Interviewer: The target is a DUF4304 domain-containing protein from Micromonospora, possibly just one domain of it: MTAQDAYHSVLRDVVAPALREMGFKGSGKLYRLDDEKCWVRLGFQSSVSNSAARVKFTVNLLVADKDAWTGSRDEKHYLPEVPSPNISYGQPFWWERIGALMPSGRDHWWTITDPLVASNVALEVVAAVRKFALPALIAQRDATSGS

The starting minibinder is: MTEEQKKLKKQVDDMKKQIESVPDEQSGELEQLFEYAKFYLKFATAKNTDELAKKGLKIKIKEFKEVLKKL

Here is the predicted structure of the unmutated complex.
């Protein structure tokens, strides 16, 4: 089993079910919280340096006002109907990598080399999403909705 | 493709190689800029070139080079 196979397996079998228990919808590398006014999205980004022996990845977060997104698509016809959490589109859309939300405030990537490491990493990712990513998405969604 | 489009594609291909040579702990911002570049490259090099995508691509290539220079 390659490191990439181990990564895919824990995303499917451990991470995705846990994210769904937190209220996310989605699968694989793309998740969302449904909202009337905002796109609220979480994505897994794989490193370009990954190989069969080693996978490095991180978590990206996006909150975008739907009306503002539609306006951007009217100008930039190449933009997708639903924004990817793994692209930073710039103002006025909020985008952060999970490391910026964690206590260190520094870029944070996880590394998987084998199935045992993958299992431990999956638990760490779930904890980081629950503790840091989910609260940040909710707070930013509420702030963007203009209460 | 035009000569400009070939140069842009080469620059994006080079960005990938440059990320592979940077230590893992220093590559995160470069990786984000590369994802942006990769996304817009297909519109910047299309037959009916999107000029806004091409402008955005050039900006991200410049930003990538600036970040790499500071490493």
């Amino acid at each position: 089993m390659t490191a990439q196979d181990a990564y895919h397996s824990v995303l499917r079998d451990v991470v995705a079910p846990a994210l769904r228990e937190m209220g996310f919808k989605g699968s694989g590398k793309l998740y969302r919280l449904d909202d009337e006014k905002c796109w609220v999205r979480l994505g897994f980004q794989s490193s370009v340096s990954n190989s069969a022996a080693r996978v490095k990845f991180t978590v990206n977060l996006l909150v975008a006002d739907k009306d503002a997104w539609t306006g951007s698509r009217d100008e930039k016809h190449y933009l997708p109907e639903v924004p990817s959490p793994n692209i930073s589109y710039g103002q006025p859309f909020w985008w952060e990598r999970i490391g910026a939300l964690m206590p260190s405030g520094r870029d944070h990537w996880w590394t998987i080399t084998d199935p045992l490491v993958a299992s431990n990493v999956a638990l760490e990712v779930v904890a980081a999403v629950r503790k840091f990513a989910l609260p940040a998405l909710i707070a930013q969604r509420d702030a963007t909705s203009g209460s | 493709m035009t000569e400009e489009q070939k140069k842009l594609k080469k620059q994006v291909d080079d960005m990938k190689k440059q990320i592979e040579s940077v230590p893992d702990e220093q590559s995160g911002e470069l990786e984000q800029l590369f994802e942006y570049a990769k996304f817009y490259l297909k519109f910047a090099t299309a037959k009916n070139t999107d000029e806004l995508a091409k402008k955005g691509l050039k900006i991200k290539i410049k930003e990538f080079k600036e970040v790499l220079k500071k490493l």

Designer: Every structure and outcome here is a computational prediction, not an assay result.

Interviewer: Is the Phe39Asp variant predicted to bind better than the starting design, our reference?

Designer: No, far worse. Phe39, on the binder's second helix, rests against the target's Tyr78, Leu79, Pro80 and Ile87. Aspartate leaves no reliable binding pose, probably because a small charged group suits this hydrophobic patch poorly.

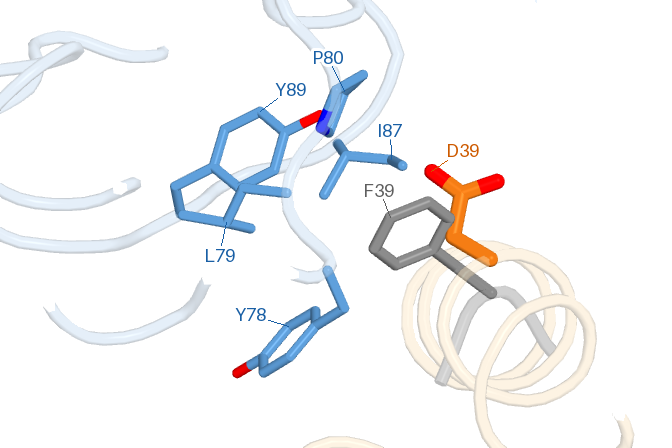
Phe39Asp by target Tyr78, Leu79, Pro80 and Ile87, with the old side chain gray, the new orange and target residues blue. Only one of the repeated predictions is pictured each time, with dashes for its possible hydrogen bonds; the text follows the consensus of the predictions, so the two can differ.

Interviewer: What's the predicted binding outcome of Ala53Leu?

Designer: A large reduction. Ala53, on the third helix, sits against the target's Tyr78. With leucine the binder's placement becomes uncertain, suggesting too little room for it.

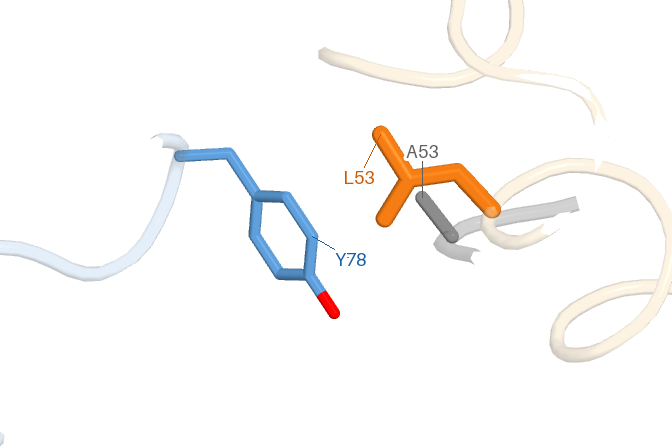
Ala53Leu beside target Tyr78.

Interviewer: Does Glu35Ser weaken predicted binding?

Designer: No, it is essentially unchanged. Glu35, on the second helix, only grazes the target's Gln45, Val48, Asn86 and Ile87. Serine hydrogen-bonds to Gln45 without evident benefit, so the reference stays.

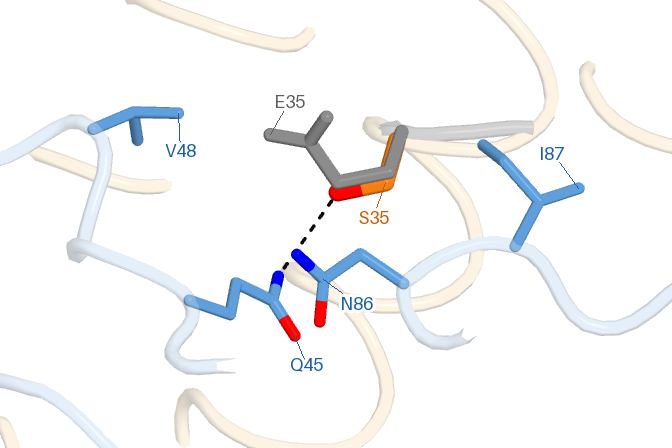
Glu35Ser among target Gln45, Val48, Asn86 and Ile87.

Interviewer: Is predicted binding preserved, improved or reduced following Glu31Tyr?

Designer: Reduced. Glu31, on the same helix, lies against the target's Ser47 and Trp109, hydrogen-bonding to Ser47 and the Val48 backbone. Tyrosine yields no dependable pose; its bulky ring presumably cannot reproduce the carboxylate's bonds.

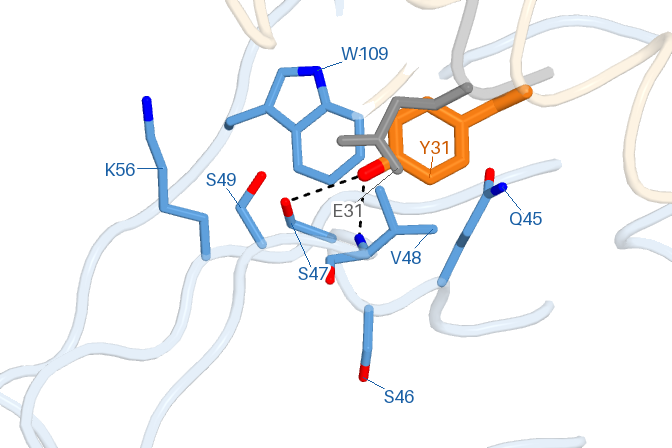
Glu31Tyr near target Ser47, Val48 and Trp109.

Interviewer: How does the Glu31Asp variant compare with the reference?

Designer: It is predicted to bind more weakly, again without a clear pose. Aspartate keeps the charge but is one carbon shorter, so reaching the target's Ser47 and Val48 seems to matter.

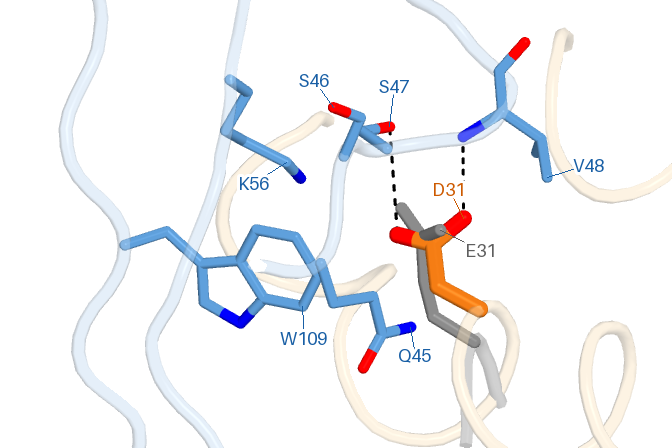
Glu31Asp near target Ser47, Val48 and Trp109.

Interviewer: Is Gly28Ala predicted to give a better binder?

Designer: No, a far worse one. The backbone of Gly28, early in the second helix, hydrogen-bonds to the target's Arg97. Alanine leaves the docking unresolved, so even a methyl group may obstruct that close approach.

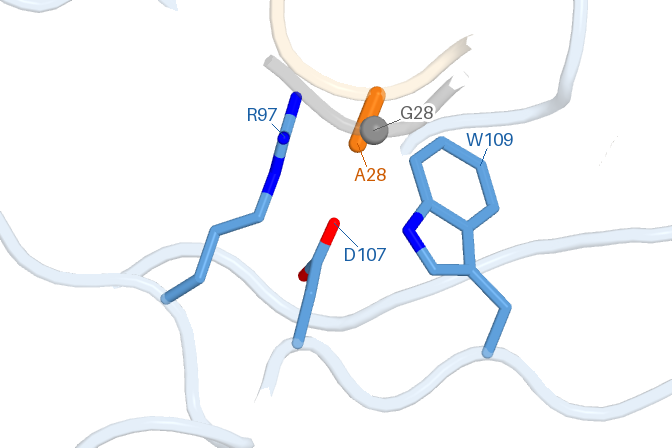
Gly28Ala near target Arg97, Asp107 and Trp109.

Interviewer: What's the predicted outcome of Glu20Lys together with Gly56Glu?

Designer: An improvement, and this becomes the reference. On the first helix, Glu20 rests on the target's Ser49, whereas lysine only brushes Val48 and Ser49. On the third, Gly56 has no lasting contact, while glutamate skims the target's Lys76 and Tyr78. Charge attraction to Lys76 or a steadier helix might help, but these faint contacts don't explain the gain, and neither edit can be credited alone.

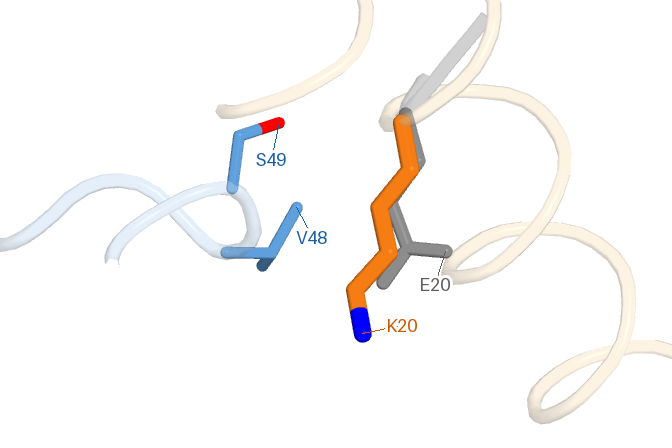
Glu20Lys beside target Val48 and Ser49.

Interviewer: Does Ile19Val make this a weaker binder?

Designer: No, predicted binding is about level. Both hydrophobic side chains meet the target's Val48 from the first helix, and the binder's Lys20 now leans on Val48 too. The shorter side chain seems sufficient, but the reference keeps isoleucine.

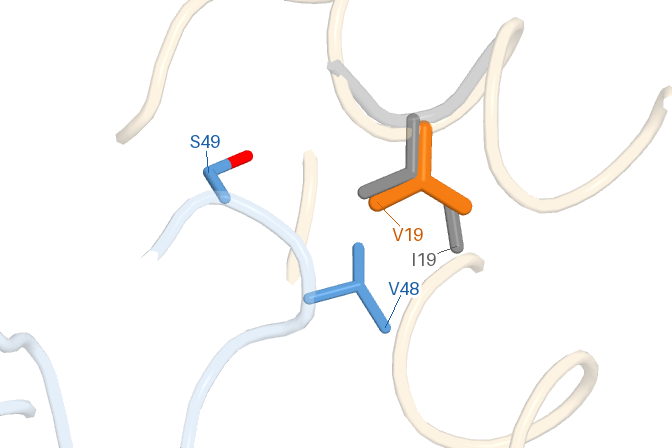
Ile19Val beside target Val48 and Ser49.

Interviewer: Does Ala53Phe preserve, improve or reduce predicted binding?

Designer: It reduces it sharply. Alanine's contact with the target's Tyr78 gives way to an uncertain pose. As with leucine, crowding is the likely cause.

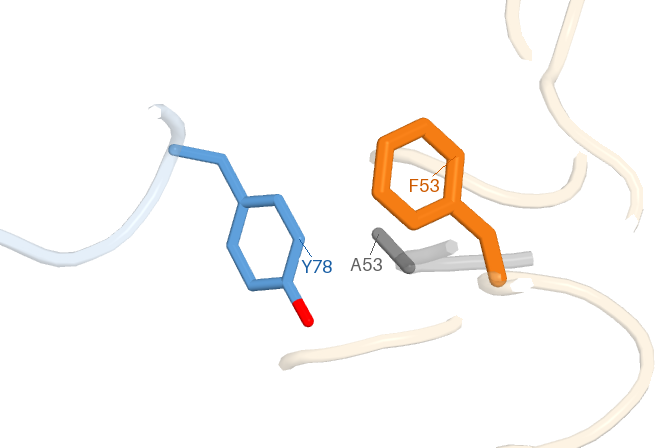
Ala53Phe beside target Tyr78.

Interviewer: Describe how the variant with Lys20Tyr and Glu31Ser compares with the reference.

Designer: It is predicted to bind far more weakly, with no trustworthy pose. Lys20 has only light contact with the target's Val48 and Ser49, while Glu31 supplies hydrogen bonds that serine may be too short to make. That makes Glu31Ser my suspect, though the effects aren't separated.

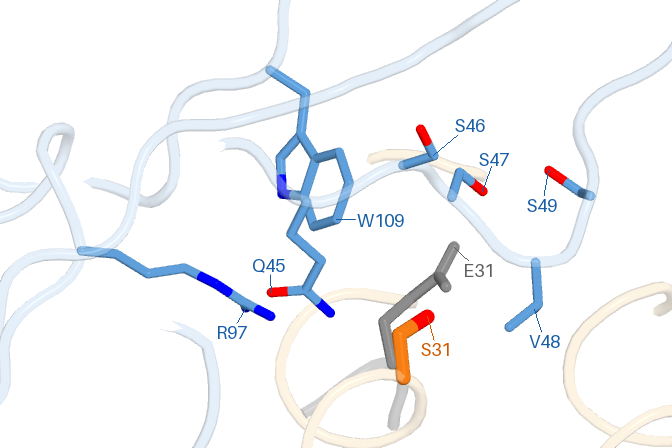
Glu31Ser near target Ser47, Val48 and Trp109.

Interviewer: Is the Phe43Leu variant predicted to be the better binder?

Designer: No, worse. Phe43, on the second helix, lies against the target's Tyr78, and so does leucine. Since the contact survives, I can only infer that a broad aromatic face suits that tyrosine better.

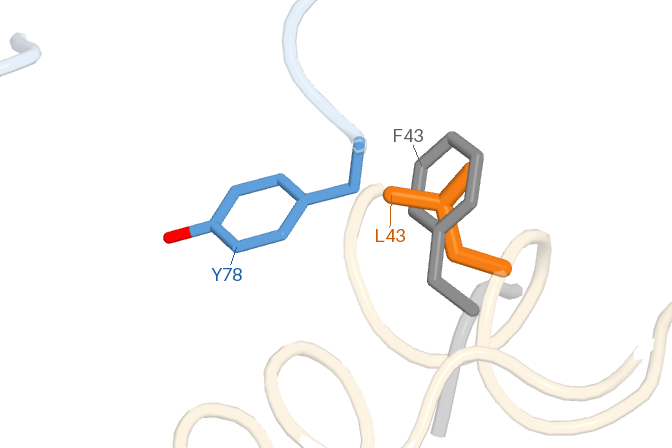
Phe43Leu beside target Tyr78.

Interviewer: What's the computed outcome of Ala53Gly?

Designer: A reduction in binding. Without the methyl group, contact with the target's Tyr78 becomes marginal, and glycine may also loosen the helix. With larger residues faring worse still, alanine looks like the size that fits.

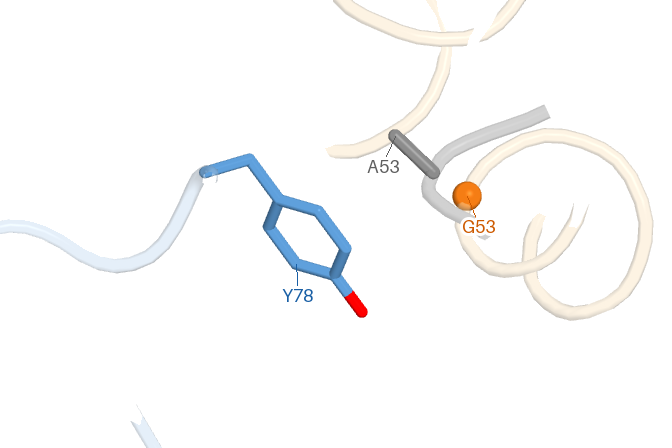
Ala53Gly beside target Tyr78.

Interviewer: Does Glu29Leu weaken predicted binding?

Designer: No, it strengthens it, and the edit joins the reference. Glu29, on the second helix, grazes the target's Arg97; leucine grazes Arg97 and Asp107. Removing a negative charge near Asp107 or stabilizing the helix could help, but such slight contacts leave the reason open.

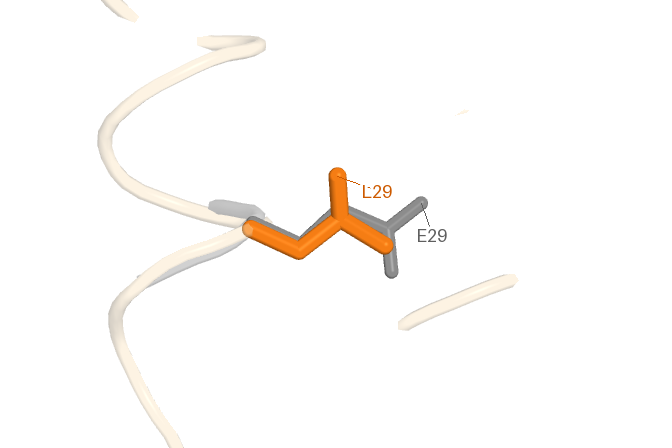
Glu29Leu, with no target residue close enough to be drawn.

Interviewer: Is predicted binding preserved, improved or reduced following Ser27Thr?

Designer: Preserved. Both residues offer a hydroxyl from the second helix and hydrogen-bond to the target's Lys56. The extra methyl appears to add little, and serine stays.

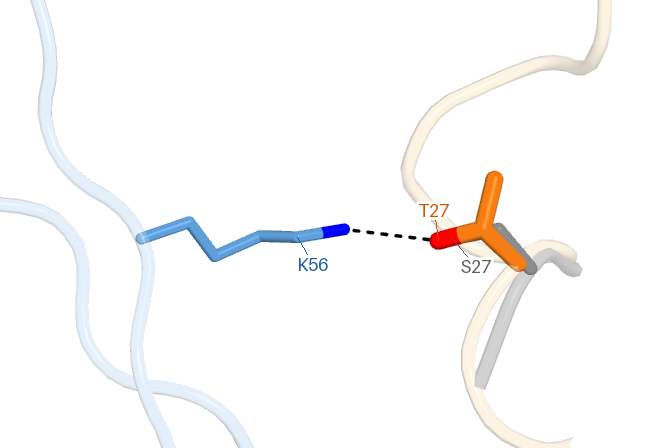
Ser27Thr beside target Lys56.

Interviewer: How does the Gly28Asn variant bind relative to the reference?

Designer: Far more weakly, by prediction. Asparagine touches the target's Trp109, but the backbone hydrogen bond to Arg97 disappears, as does the salt bridge from the binder's Asp24 to the target's Lys56. Together with alanine, this suggests a side chain here displaces the neighboring interface.

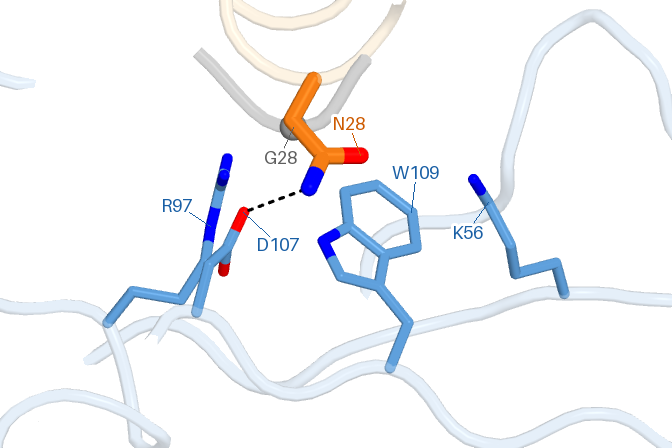
Gly28Asn among target Lys56, Arg97, Asp107 and Trp109.

Interviewer: Is Phe43Trp predicted to give the better binder?

Designer: No, a comparable one, so phenylalanine remains. Tryptophan keeps the contact with the target's Tyr78. It holds up where leucine doesn't, which supports a preference for an aromatic ring, with no reward for a larger one.

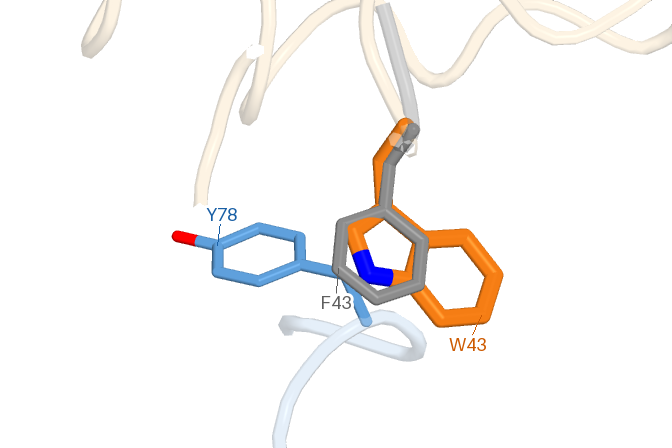
Phe43Trp beside target Tyr78.

Interviewer: What's the predicted outcome of Tyr36Thr with Tyr40Trp?

Designer: A large reduction. Both sit on the second helix. Tyr36 lies against the target's Ile87 and Ser88, whereas threonine scarcely reaches Ser88. Trp40 keeps Tyr40's contact with the target's Tyr78, but the binder's Phe39 loses Tyr78 and gains Leu79. The aromatic cluster may be disturbed, though either edit could be responsible.

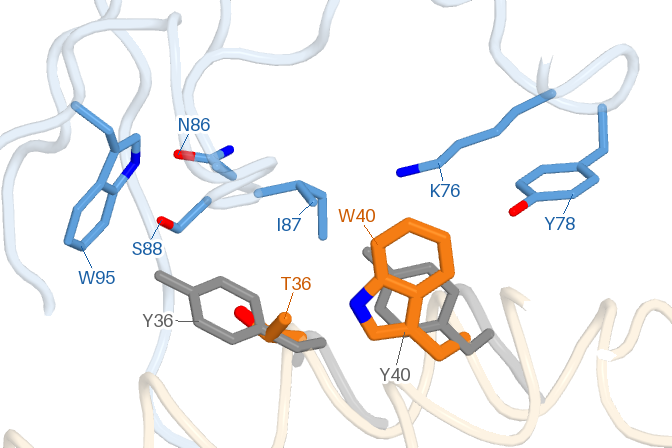
Tyr36Thr and Tyr40Trp near target Tyr78, Ile87 and Ser88.

Interviewer: Do Lys20Glu and Glu31Leu together make a weaker binder?

Designer: Yes, far weaker in the prediction, with no settled pose. Lys20Glu restores the starting residue near the target's Ser49, while leucine cannot form Glu31's hydrogen bonds to Ser47 and Val48. Losing those fits the other replacements of Glu31, but the reversal may contribute.

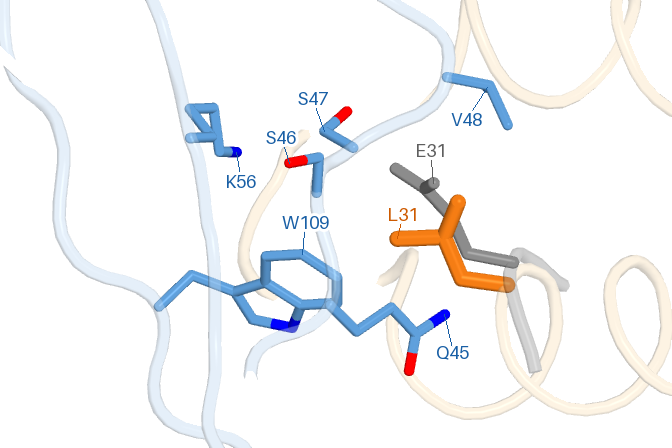
Glu31Leu near target Ser47, Val48 and Trp109.

Interviewer: Is predicted binding preserved, improved or reduced following Tyr36Asp?

Designer: Greatly improved, making this the reference. Aspartate gives up tyrosine's contact with the target's Ile87, stays against Ser88 and hydrogen-bonds to its backbone. The binder's Asp24 also gains close contact with the target's Lys56, and Phe39 with Leu79. A short hydrogen-bond acceptor apparently suits this loop better than a large ring.

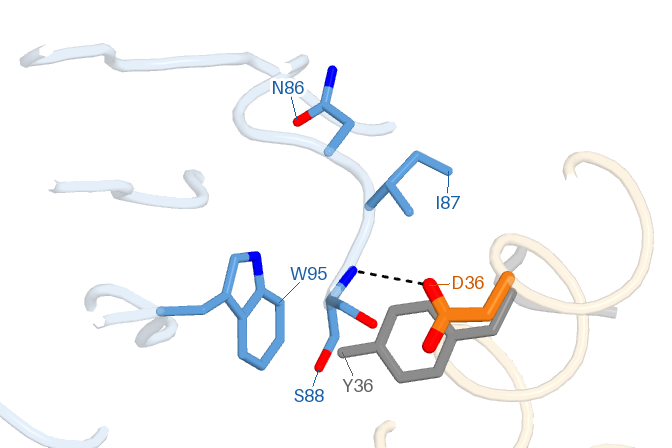
Tyr36Asp near target Asn86, Ile87, Ser88 and Trp95.

Interviewer: Which design is best overall?

Designer: The one carrying Glu20Lys, Glu29Leu, Tyr36Asp and Gly56Glu. It is predicted to bind far better than the start, with a confidently modelled interface. Its sequence is: MTEEQKKLKKQVDDMKKQIKSVPDEQSGLLEQLFEDAKFYLKFATAKNTDELAKKELKIKIKEFKEVLKKL

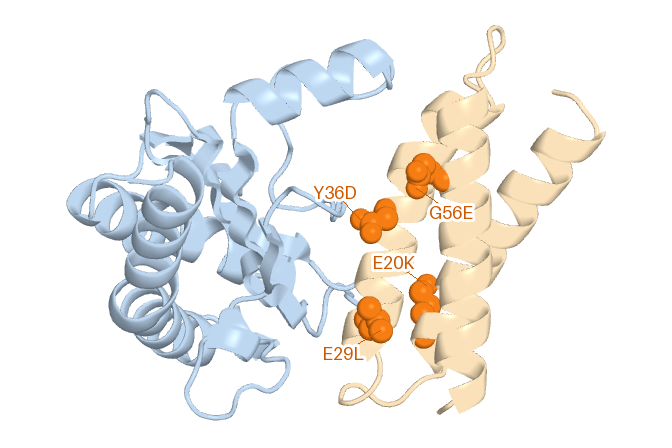
The final complex, with the target pale blue, the binder pale orange and side chains that differ from the start as orange spheres.

Interviewer: What does this target want from a binder?

Designer: The predictions favor a hydrophobic cradle for the target's Tyr78: the binder's Phe39, which also covers Leu79, Pro80, Ile87 and Tyr89, alongside Tyr40, an aromatic residue at 43 and alanine at 53. The target's Val48 is met by the binder's Phe34 and by isoleucine or valine at 19.

Among polar contacts, they favor the binder's Glu31 for the target's Ser47 and Val48 backbone, Asp36 for the Ser88 backbone, and Gly28 for a close approach to Arg97. The binder's Asp24 forms salt bridges with the target's Arg54 and Lys56, and its Gln32 hydrogen-bonds to Asn86 and Arg97, though neither is varied. Leu29 and the pairing of Lys20 with Glu56 are favored for less clear reasons.

The changes they disfavor in the binder are adding a side chain at 28, enlarging or removing the methyl at 53, replacing Glu31 even with aspartate, putting aspartate at 39 and trading the ring at 43 for leucine.